Target, a DUF4430 domain-containing protein from the TACK group: MDNRLIKILLVSFMIWSVASTTALAYYYSLYIDIDRKYIELENTVNEYQGTIDDLQNVVSNLRGTLSNINSSYQELLQNYSEALNKLSALLRGGYVNIVIDFGNGTRLFYKFLVVIDENNTVFDLLVATGLSLDYTEYPEFNDVFINCIGGVCGQQTGDRSGLYWLLYVNTEPSAYGAMQSKVYGGDLVEWRYEEVTW

Starting nanobody: QVQLQESGGGLVQAGDSLRLSCTTSGSISSFSYMGWFRQAPGEEREFGASITSGGSTNYADSVKGRFTISRDNAKNTVYLQMNSLKAEDTAVYYCAAYKMRGFNPPVLKSYWGQGTQVTVSS

The predicted pose of the binder on its target:
Amino acid sequence: MDNRLIKILLVSFMIWSVASTTALAYYYSLYIDIDRKYIELENTVNEYQGTIDDLQNVVSNLRGTLSNINSSYQELLQNYSEALNKLSALLRGGYVNIVIDFGNGTRLFYKFLVVIDENNTVFDLLVATGLSLDYTEYPEFNDVFINCIGGVCGQQTGDRSGLYWLLYVNTEPSAYGAMQSKVYGGDLVEWRYEEVTW
Amino acid sequence: QVQLQESGGGLVQAGDSLRLSCTTSGSISSFSYMGWFRQAPGEEREFGASITSGGSTNYADSVKGRFTISRDNAKNTVYLQMNSLKAEDTAVYYCAAYKMRGFNPPVLKSYWGQGTQVTVSS
């Protein structure tokens, strides 16, 4: 009786001991695997953060370079405009100033000499800037409406709001598109990329 | 609510003249463009003439030199003077008004009349 009971207790203890050891080893293996994966993920996150920082620096440098190029181009345009102003005095012409305001602090300035001419339009001068344009034609009105300037396009931002290119002539909103808006010497033409609500 | 009412249509002989009128329920100076379109039976609606609020005009090639568009802001009316009418001018003539919503771009809201029949017999 006692020997058989002792053997049953020993076998039960051995079974429990093997099961507990096996379970412990299994959970230890899982814990190591999870810990390794956690370290890998942490390293990946740190790598992405470094990549983000590098990309942010590249973006900052590119923005600085673009600003410098734009400033140099605007300075060249101003020098060209001064030369044309002297020529204009000899030819009795006039200047039209064009401002492209991207709404983010970036502005492009153009100055065009218009000799006496009956058909100078805002569209003609916008094409003359050499900027990329996307526009919608309305042949029935002999007019165009500008969708994109310099790759920056109109976009709806809400149900009743959007960012669009707005045309101002001598600080007044234009009643027309670019082709029906005529310009004369001394005019200021502004293209403003602005949020509009309606 | 903007409403456009055409008048002045009718039956005329080839070579005759006819004057169409389009009266708006609101001030016509509030529209960027107003114009006349026409639709012959079995054809698509075709541009005829347009006028800006500033008085600049544009015409389809088929009517240039024969048709004259004009406006009278005091009467809120746009006219189409049609001279030297031809049988091919037979159509329903529609007045249209366009209001620019916002500044460039691109939402031209259009308003249309019911149309007036013009028939030119040869």
């Amino acid at each position: 009786m006692d020997n058989r009971l002792i053997k049953i207790l020993l076998v039960s203890f051995m079974i429990w001991s093997v099961a507990s050891t096996t379970a412990l080893a299994y959970y230890y293996s899982l814990y190591i695997d999870i810990d390794r994966k956690y370290i890998e993920l942490e390293n990946t996150v740190n790598e992405y953060q470094g990549t983000i920082d590098d990309l942010q620096n590249v973006v900052s440098n590119l923005r600085g370079t673009l600003s410098n190029i734009n400033s140099s181009y605007q300075e060249l345009l101003q020098n060209y405009s001064e030369a044309l102003n002297k020529l204009s005095a000899l030819l009795r012409g006039g200047y039209v100033n064009i401002v492209i305001d991207f709404g983010n602090g970036t502005r492009l300035f153009y100055k065009f000499l218009v000799v006496i001419d009956e058909n100078n339009t805002v569209f003609d001068l916008l094409v003359a800037t050499g900027l990329s344009l996307d526009y919608t034609e309305y042949p029935e009105f002999n007019d165009v409406f500008i969708n994109c300037i310099g790759g920056v396009c109109g976009q709806q931002t809400g149900d009743r709001s959007g960012l669009y290119w707005l045309l101002y002539v001598n600080t007044e909103p234009s009643a027309y598109g670019a082709m029906q808006s005529k310009v004369y010497g001394g005019d200021l033409v502004e293209w403003r990329y602005e949020e509009v609500t309606w | 609510q903007v409403q456009l009412q055409e008048s002045g249509g009718g039956l005329v002989q080839a070579g005759d003249s006819l004057r169409l009128s389009c009266t708006t329920s609101g001030s016509i100076s509030s529209f960027s463009y107003m114009g006349w379109f026409r639709q012959a039976p079995g054809e698509e609606r075709e541009f005829g003439a347009s006028i800006t609020s500033g008085g600049s005009t544009n015409y389809a090639d088929s009517v240039k030199g024969r048709f004259t568009i004009s406006r009278d802001n005091a009467k809120n009316t746009v006219y189409l003077q049609m001279n030297s009418l031809k049988a091919e001018d037979t159509a329903v003539y529609y007045c249209a008004a366009y209001k620019m919503r916002g500044f460039n771009p691109p939402v031209l809201k259009s308003y249309w009349g019911q149309g007036t029949q013009v028939t030119v017999s040869s």

The site combined a target loop and strand (Tyr138 to Ile146) with a strand at Tyr164 to Leu167, a loop around Tyr176 and the C-terminal end. Below, residues numbered above 130 are the target's and the rest are the nanobody's. All structures and binding outcomes were computed, not measured. Each mutant was built on and compared with the best design so far, which I'll call the template.

S50Y replaced a CDR2 serine that hydrogen-bonded to the target's Glu140 backbone and lay against Phe141. As a result, predicted affinity fell sharply. No reliable pose emerged, and I suspect a ring could not fit where serine sat so close to the target.

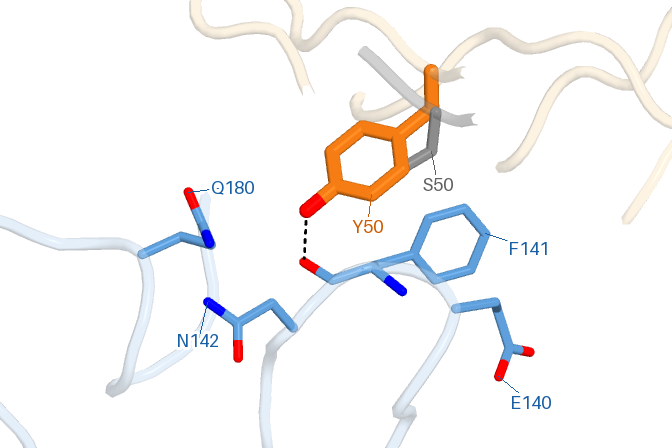
S50Y, with the old side chain gray, the new one orange, and target Glu140, Phe141, Asn142 and Gln180 blue. Throughout, dashed lines are the polar contacts of just the one model drawn; a bond that most other predictions lack is treated as absent in the text.

S53N/L108F changed a CDR2 serine bonded to Tyr176 and a CDR3 leucine resting on Phe141 and Phe145. I'd call it a loser for predicted binding. The complex could not be placed with confidence. Both swaps added bulk, and either could have been responsible.

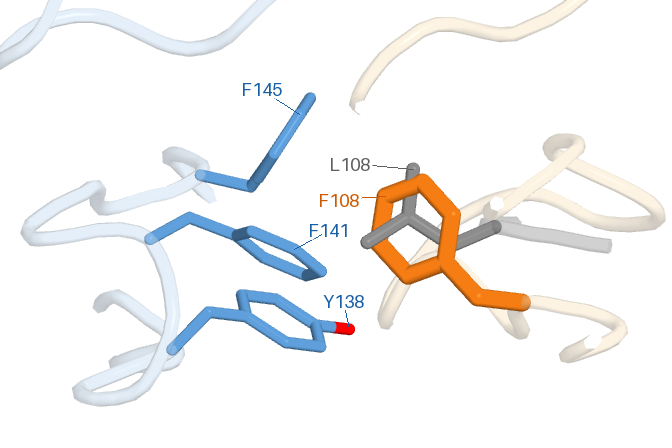
L108F beside target Tyr138, Phe141 and Phe145.

F103H/L108M changed that same leucine, plus the CDR3 phenylalanine touching Leu166. Swapped into the template, the pair boosted modelled binding and was kept. His103 still met Leu166, while Met108 lay against Tyr138. Pro105 picked up Phe145 and Val107 reached Trp198, though the Pro106 backbone lost its bond to Tyr138. The loop seemed to have resettled, with neither swap separately creditable.

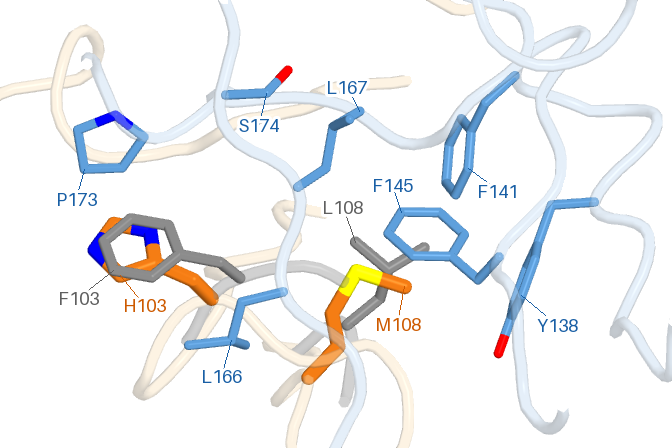
F103H/L108M among target Tyr138, Phe141, Phe145 and Leu166.

P106R replaced a CDR3 proline that now only grazed Tyr164. The predicted effect was stronger binding, so it joined the template. Arg106 lay against Tyr164 and Trp198, aromatics that suit a flat, cationic guanidinium group. Gly102 also gained a backbone-to-backbone hydrogen bond with Leu167, and His103 reached Phe145 and bonded to the Ile146 backbone. Removing the rigid proline may have let the whole loop seat better.

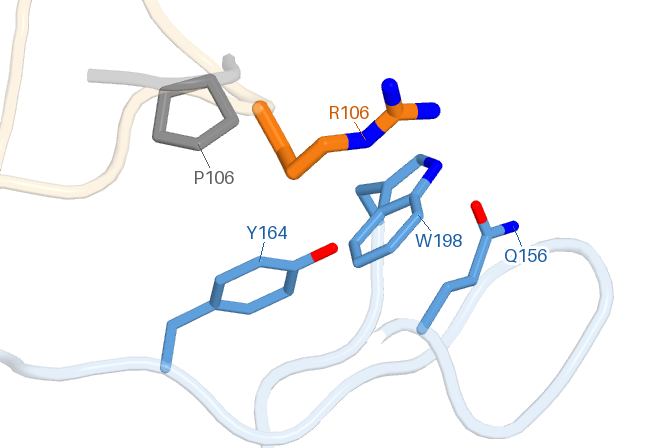
P106R near target Tyr164 and Trp198, with the old binder laid onto the new pose.

Y33F/S110K altered CDR1's Tyr33, which touched Phe141 and Tyr176 and hydrogen-bonded to Asp143 and the Gly177 backbone, and CDR3's Ser110, which had no lasting contact. Computed binding deteriorated badly. With no trustworthy pose, the missing hydroxyl and the added charge were both suspects.

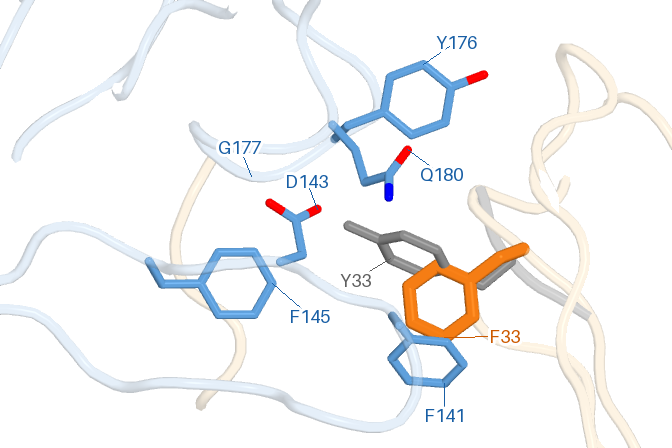
Y33F laid onto the earlier pose, near target Phe141, Asp143, Tyr176 and Gly177.

Y33F alone removed just the hydroxyl that bonded to Asp143 and Gly177. This mutant was predicted to be a far worse binder than the template, again without a settled pose. S110K was therefore not needed for the drop, and in this background those hydrogen bonds apparently mattered.

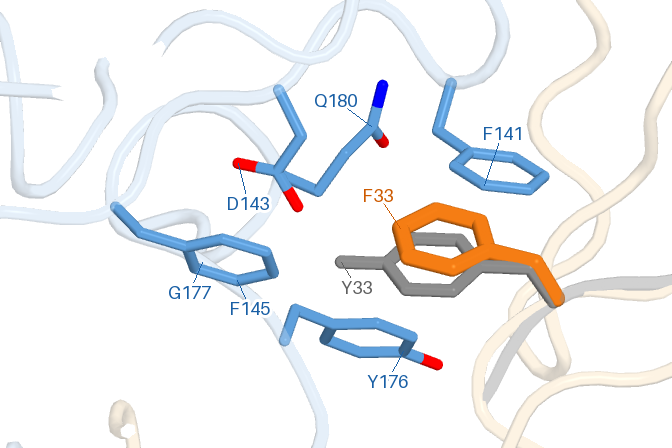
Y33F alone, overlaid on the earlier pose by target Asp143, Tyr176 and Gly177.

Y33L took away both the hydroxyl and the ring that met Phe141 and Tyr176. Expected affinity dropped steeply as a result. No dependable complex formed, and leucine presumably replaced neither the polar contacts nor the flat surface.

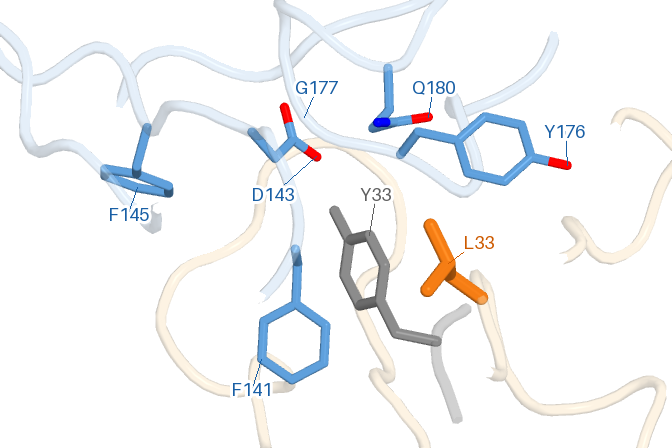
L33 of the Y33L mutant facing target Phe141, Asp143 and Tyr176.

Y33V/R106Q shortened the same tyrosine and replaced the arginine lying on Tyr164 and Trp198. I'd call this a heavy loser in the predictions. Val33 made no steady contact, Gln106 kept only Trp198, and Ser50 and Asn58 lost their bonds to the target backbone at Pro139 and Glu140. Underfilling position 33 may have loosened neighboring CDR2, though the swaps were not separated.

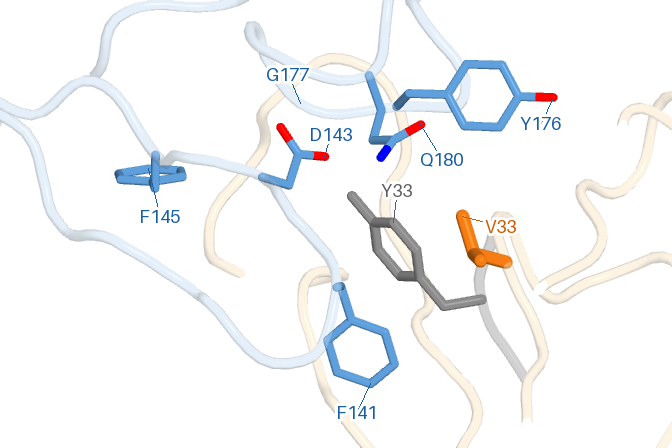
Y33V with target Phe141, Asp143 and Tyr176.

M100I/H103F changed two CDR3 residues. Met100 touched Phe145 and Tyr176, while His103 sat among Phe145, Ile146, Leu167, Gly177 and Trp191 and bonded to the Ile146 backbone. In the template, the pair impaired modelled binding. Ile100 kept only Phe145. Phe103 met Phe145, Leu167, Tyr176 and Gly177, but the Ile146 bond vanished, as did Gly102's bond to Leu167. Hydrophobic contact probably could not make up for histidine's polar anchoring.

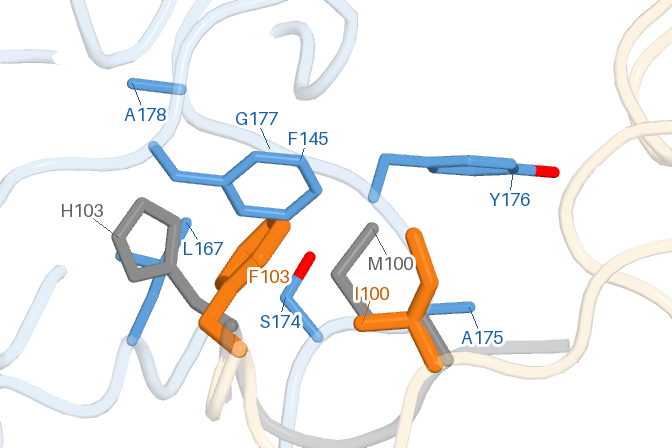
M100I/H103F around target Phe145, Leu167, Tyr176 and Gly177.

Y98D replaced a CDR3 tyrosine that leaned on Phe141. The computed effect was much weaker binding. Asp98 hardly reached that ring, so the swap likely cost aromatic packing while bringing negative charge toward an already acidic stretch.

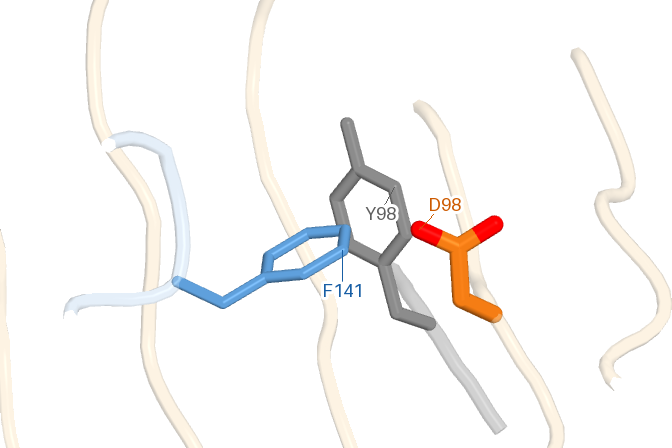
Y98D next to target Phe141.

M100S/H103D put short polar groups in place of the methionine on Phe145 and Tyr176 and the histidine bonded to Ile146. Predicted binding deteriorated against the template. Ser100 only brushed Phe145 and Ala175, and Asp103 only brushed Leu166. Both looked too small and polar for this largely hydrophobic surface.

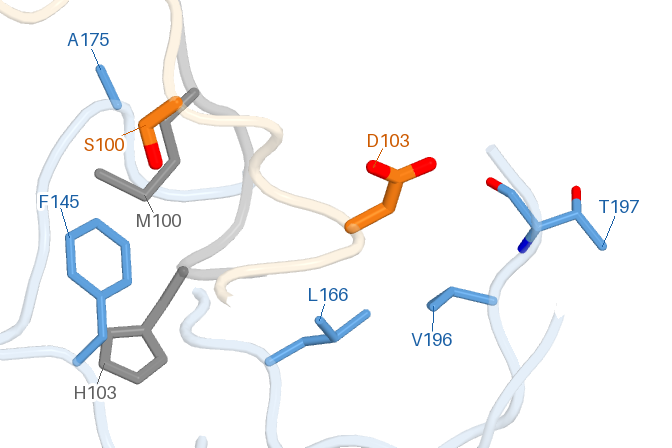
M100S/H103D near target Phe145, Leu166 and Ala175, with the old binder laid onto the new pose.

Y33F/K99N removed the hydroxyl bonded to Asp143 and Gly177, along with a CDR3 lysine that had no stable target contact. This mutant was predicted to be a far better binder and became the template. Phe33 nestled against Phe141, Asp143, Tyr176 and Gln180. Met100 added Asp143 and Gly177, and the Gly102 backbone bonded to Ser174, while His103 let go of Gly177 and Arg106 of Tyr164.

Y33F alone had failed on the same template, so K99N made the difference in its presence, although K99N was never tried by itself. Asn99 had no steady contact either, so its contacts don't explain the rescue. My guess is an indirect effect on the shape of CDR3.

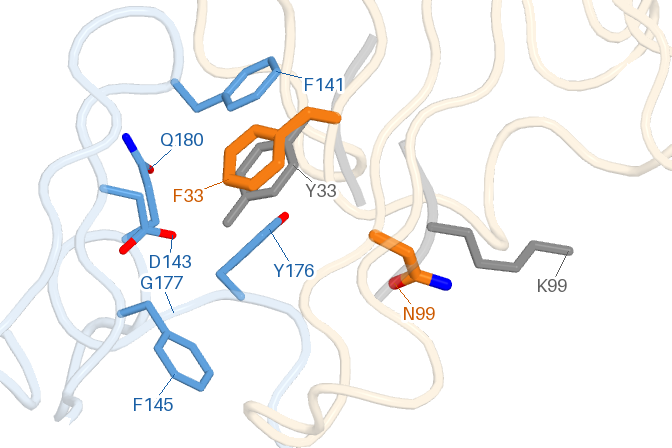
Y33F/K99N with target Phe141, Asp143, Tyr176 and Gln180.

Y98E/M100L changed the tyrosine now touching Tyr138 and Phe141, and the methionine spanning Tyr138, Asp143, Phe145, Tyr176 and Gly177. As a result, modelled affinity decreased greatly. Glu98 kept Phe141, but both positions lost Tyr138 and Leu100 also lost Phe145. Contact with Val196 passed from Asn104 to Arg106. Poorer coverage of the target's aromatics was a plausible cause.

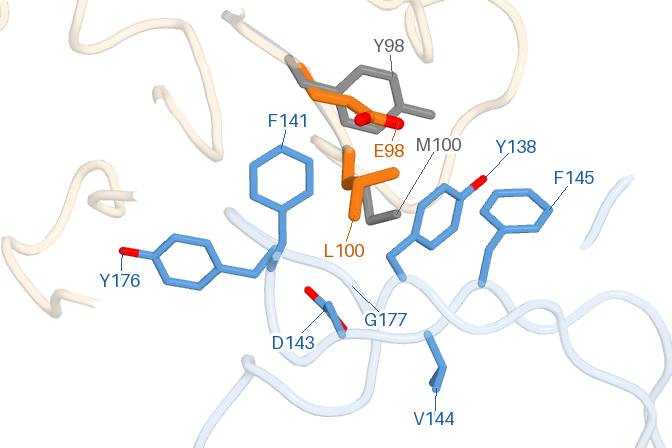
Y98E/M100L among target Tyr138, Phe141, Asp143, Phe145 and Tyr176.

F33I/S53D replaced the ring set among Phe141, Asp143, Tyr176 and Gln180, and the serine bonded to Tyr176. I'd call it a big loser for expected binding. Asp53 kept that bond, but Ile33 merely skimmed Phe141, framework Phe47 lost Glu140, and Ser50 lost Glu140 and Phe141. This resembled the Val33 mutant and pointed toward the missing ring, without clearing Asp53.

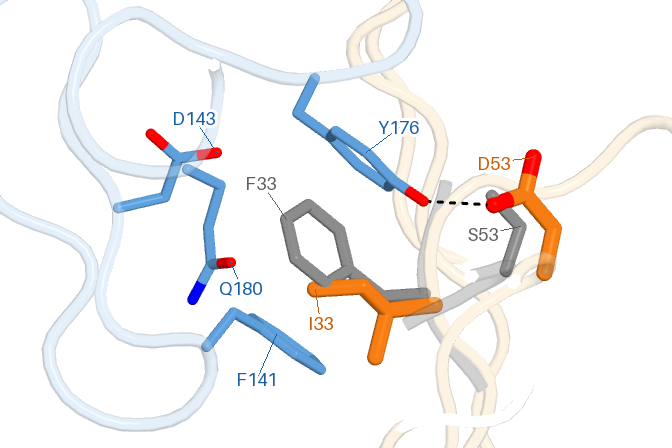
F33I/S53D beside target Phe141, Asp143, Tyr176 and Gln180.

M100R put a charge on the residue lying between Tyr138, Asp143, Phe145, Tyr176 and Gly177. Swapped into the template, it severely impaired predicted binding, leaving no convincing pose. Despite nearby Asp143, a large charged group was probably too costly to bury there.

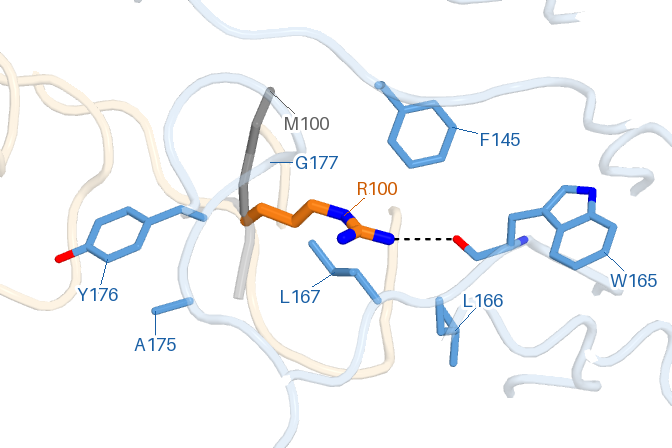
M100R near target Phe145, Leu167, Tyr176 and Gly177.

Y98N/G102D changed the tyrosine on Tyr138 and Phe141, and the CDR3 glycine whose backbone bonded to Leu167 and Ser174. The modelled effect was far weaker binding. The pose was too uncertain to read, but losing the ring or crowding glycine's close approach could each have contributed.

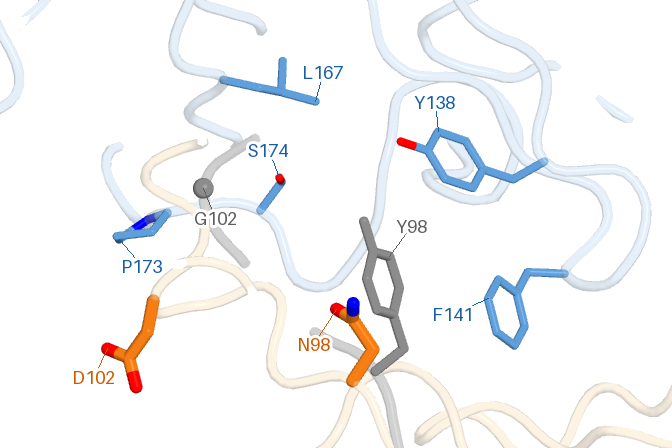
Y98N/G102D laid onto the earlier pose, by target Tyr138, Phe141, Leu167 and Ser174.

F33W/R101D enlarged the ring against Phe141 and Tyr176 and reversed the charge of a CDR3 arginine that grazed Ser174 and Ala175. Computed binding fell far below the template's, with no reliable placement. Tryptophan may have been too large, or the aspartate may have disturbed the loop.

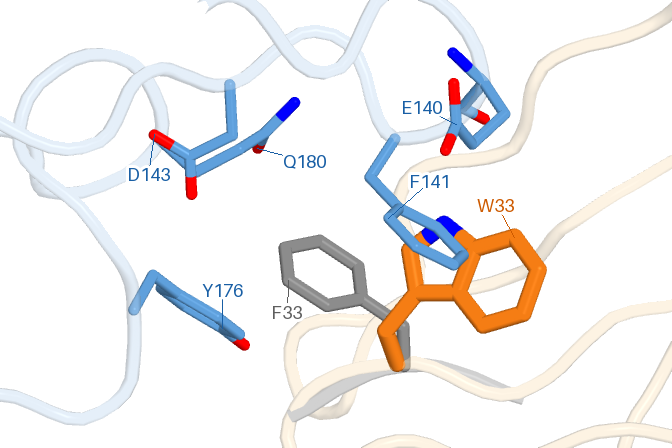
F33W laid onto the earlier pose, among target Phe141, Asp143, Tyr176 and Gln180.

S32N/H103F changed a CDR1 serine that bonded to the Ala175 backbone and touched Tyr176, and the histidine now bonded to the backbones of Ile146 and Trp165. This mutant was a much worse predicted binder than the template. It docked differently, with Asn32 bonding to Thr136 and Tyr138, and Phe103 moving to a patch including Tyr138, Phe141 and Tyr176. The lost backbone bonds had probably helped fix the orientation.

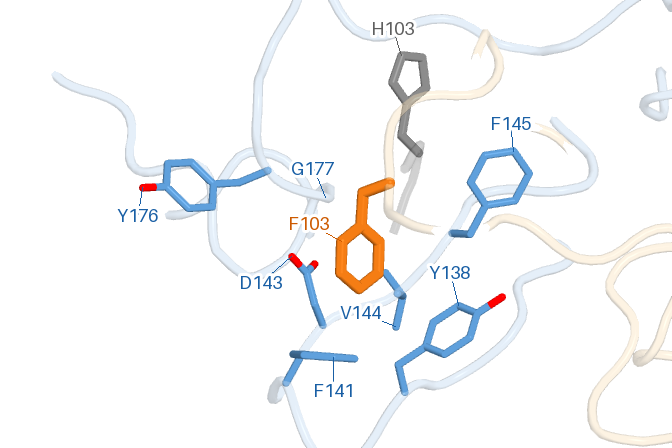
H103F near target Tyr138, Phe141 and Tyr176, with the old binder laid onto the new pose.

The best design overall was Y33F/K99N/F103H/P106R/L108M, which had a confidently modelled interface and was predicted to bind far better than the start.

Its sequence: QVQLQESGGGLVQAGDSLRLSCTTSGSISSFSFMGWFRQAPGEEREFGASITSGGSTNYADSVKGRFTISRDNAKNTVYLQMNSLKAEDTAVYYCAAYNMRGHNPRVMKSYWGQGTQVTVSS

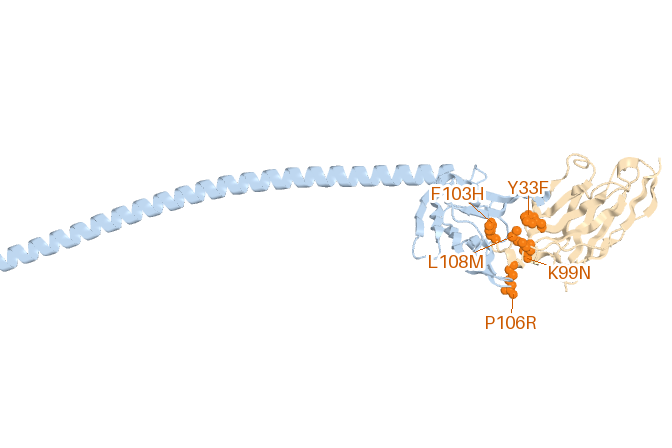
The whole final complex, with the target pale blue, the binder pale orange and side chains that differ from the start as orange spheres.

The predictions favored an uncharged core over the target's Tyr138, Phe141, Phe145 and Tyr176: tyrosine at binder position 98, flexible methionine at 100, and a six-membered aromatic ring at 33, where phenylalanine paid off only alongside Asn99. Around that core they favored hydrogen bonds to the target backbone from Ser32, Ser50, Asn58, Gly102 and His103, the histidine supplying packing as well. Arginine suited position 106 beside Trp198, and Met108, which arrived with His103, ended up on Phe145.

They disfavored bulk at 50, aliphatic residues at 33, and charge at 98 or 100. Mutants that replaced Gly102 or His103 also fared worse, though always with a second swap sharing the blame.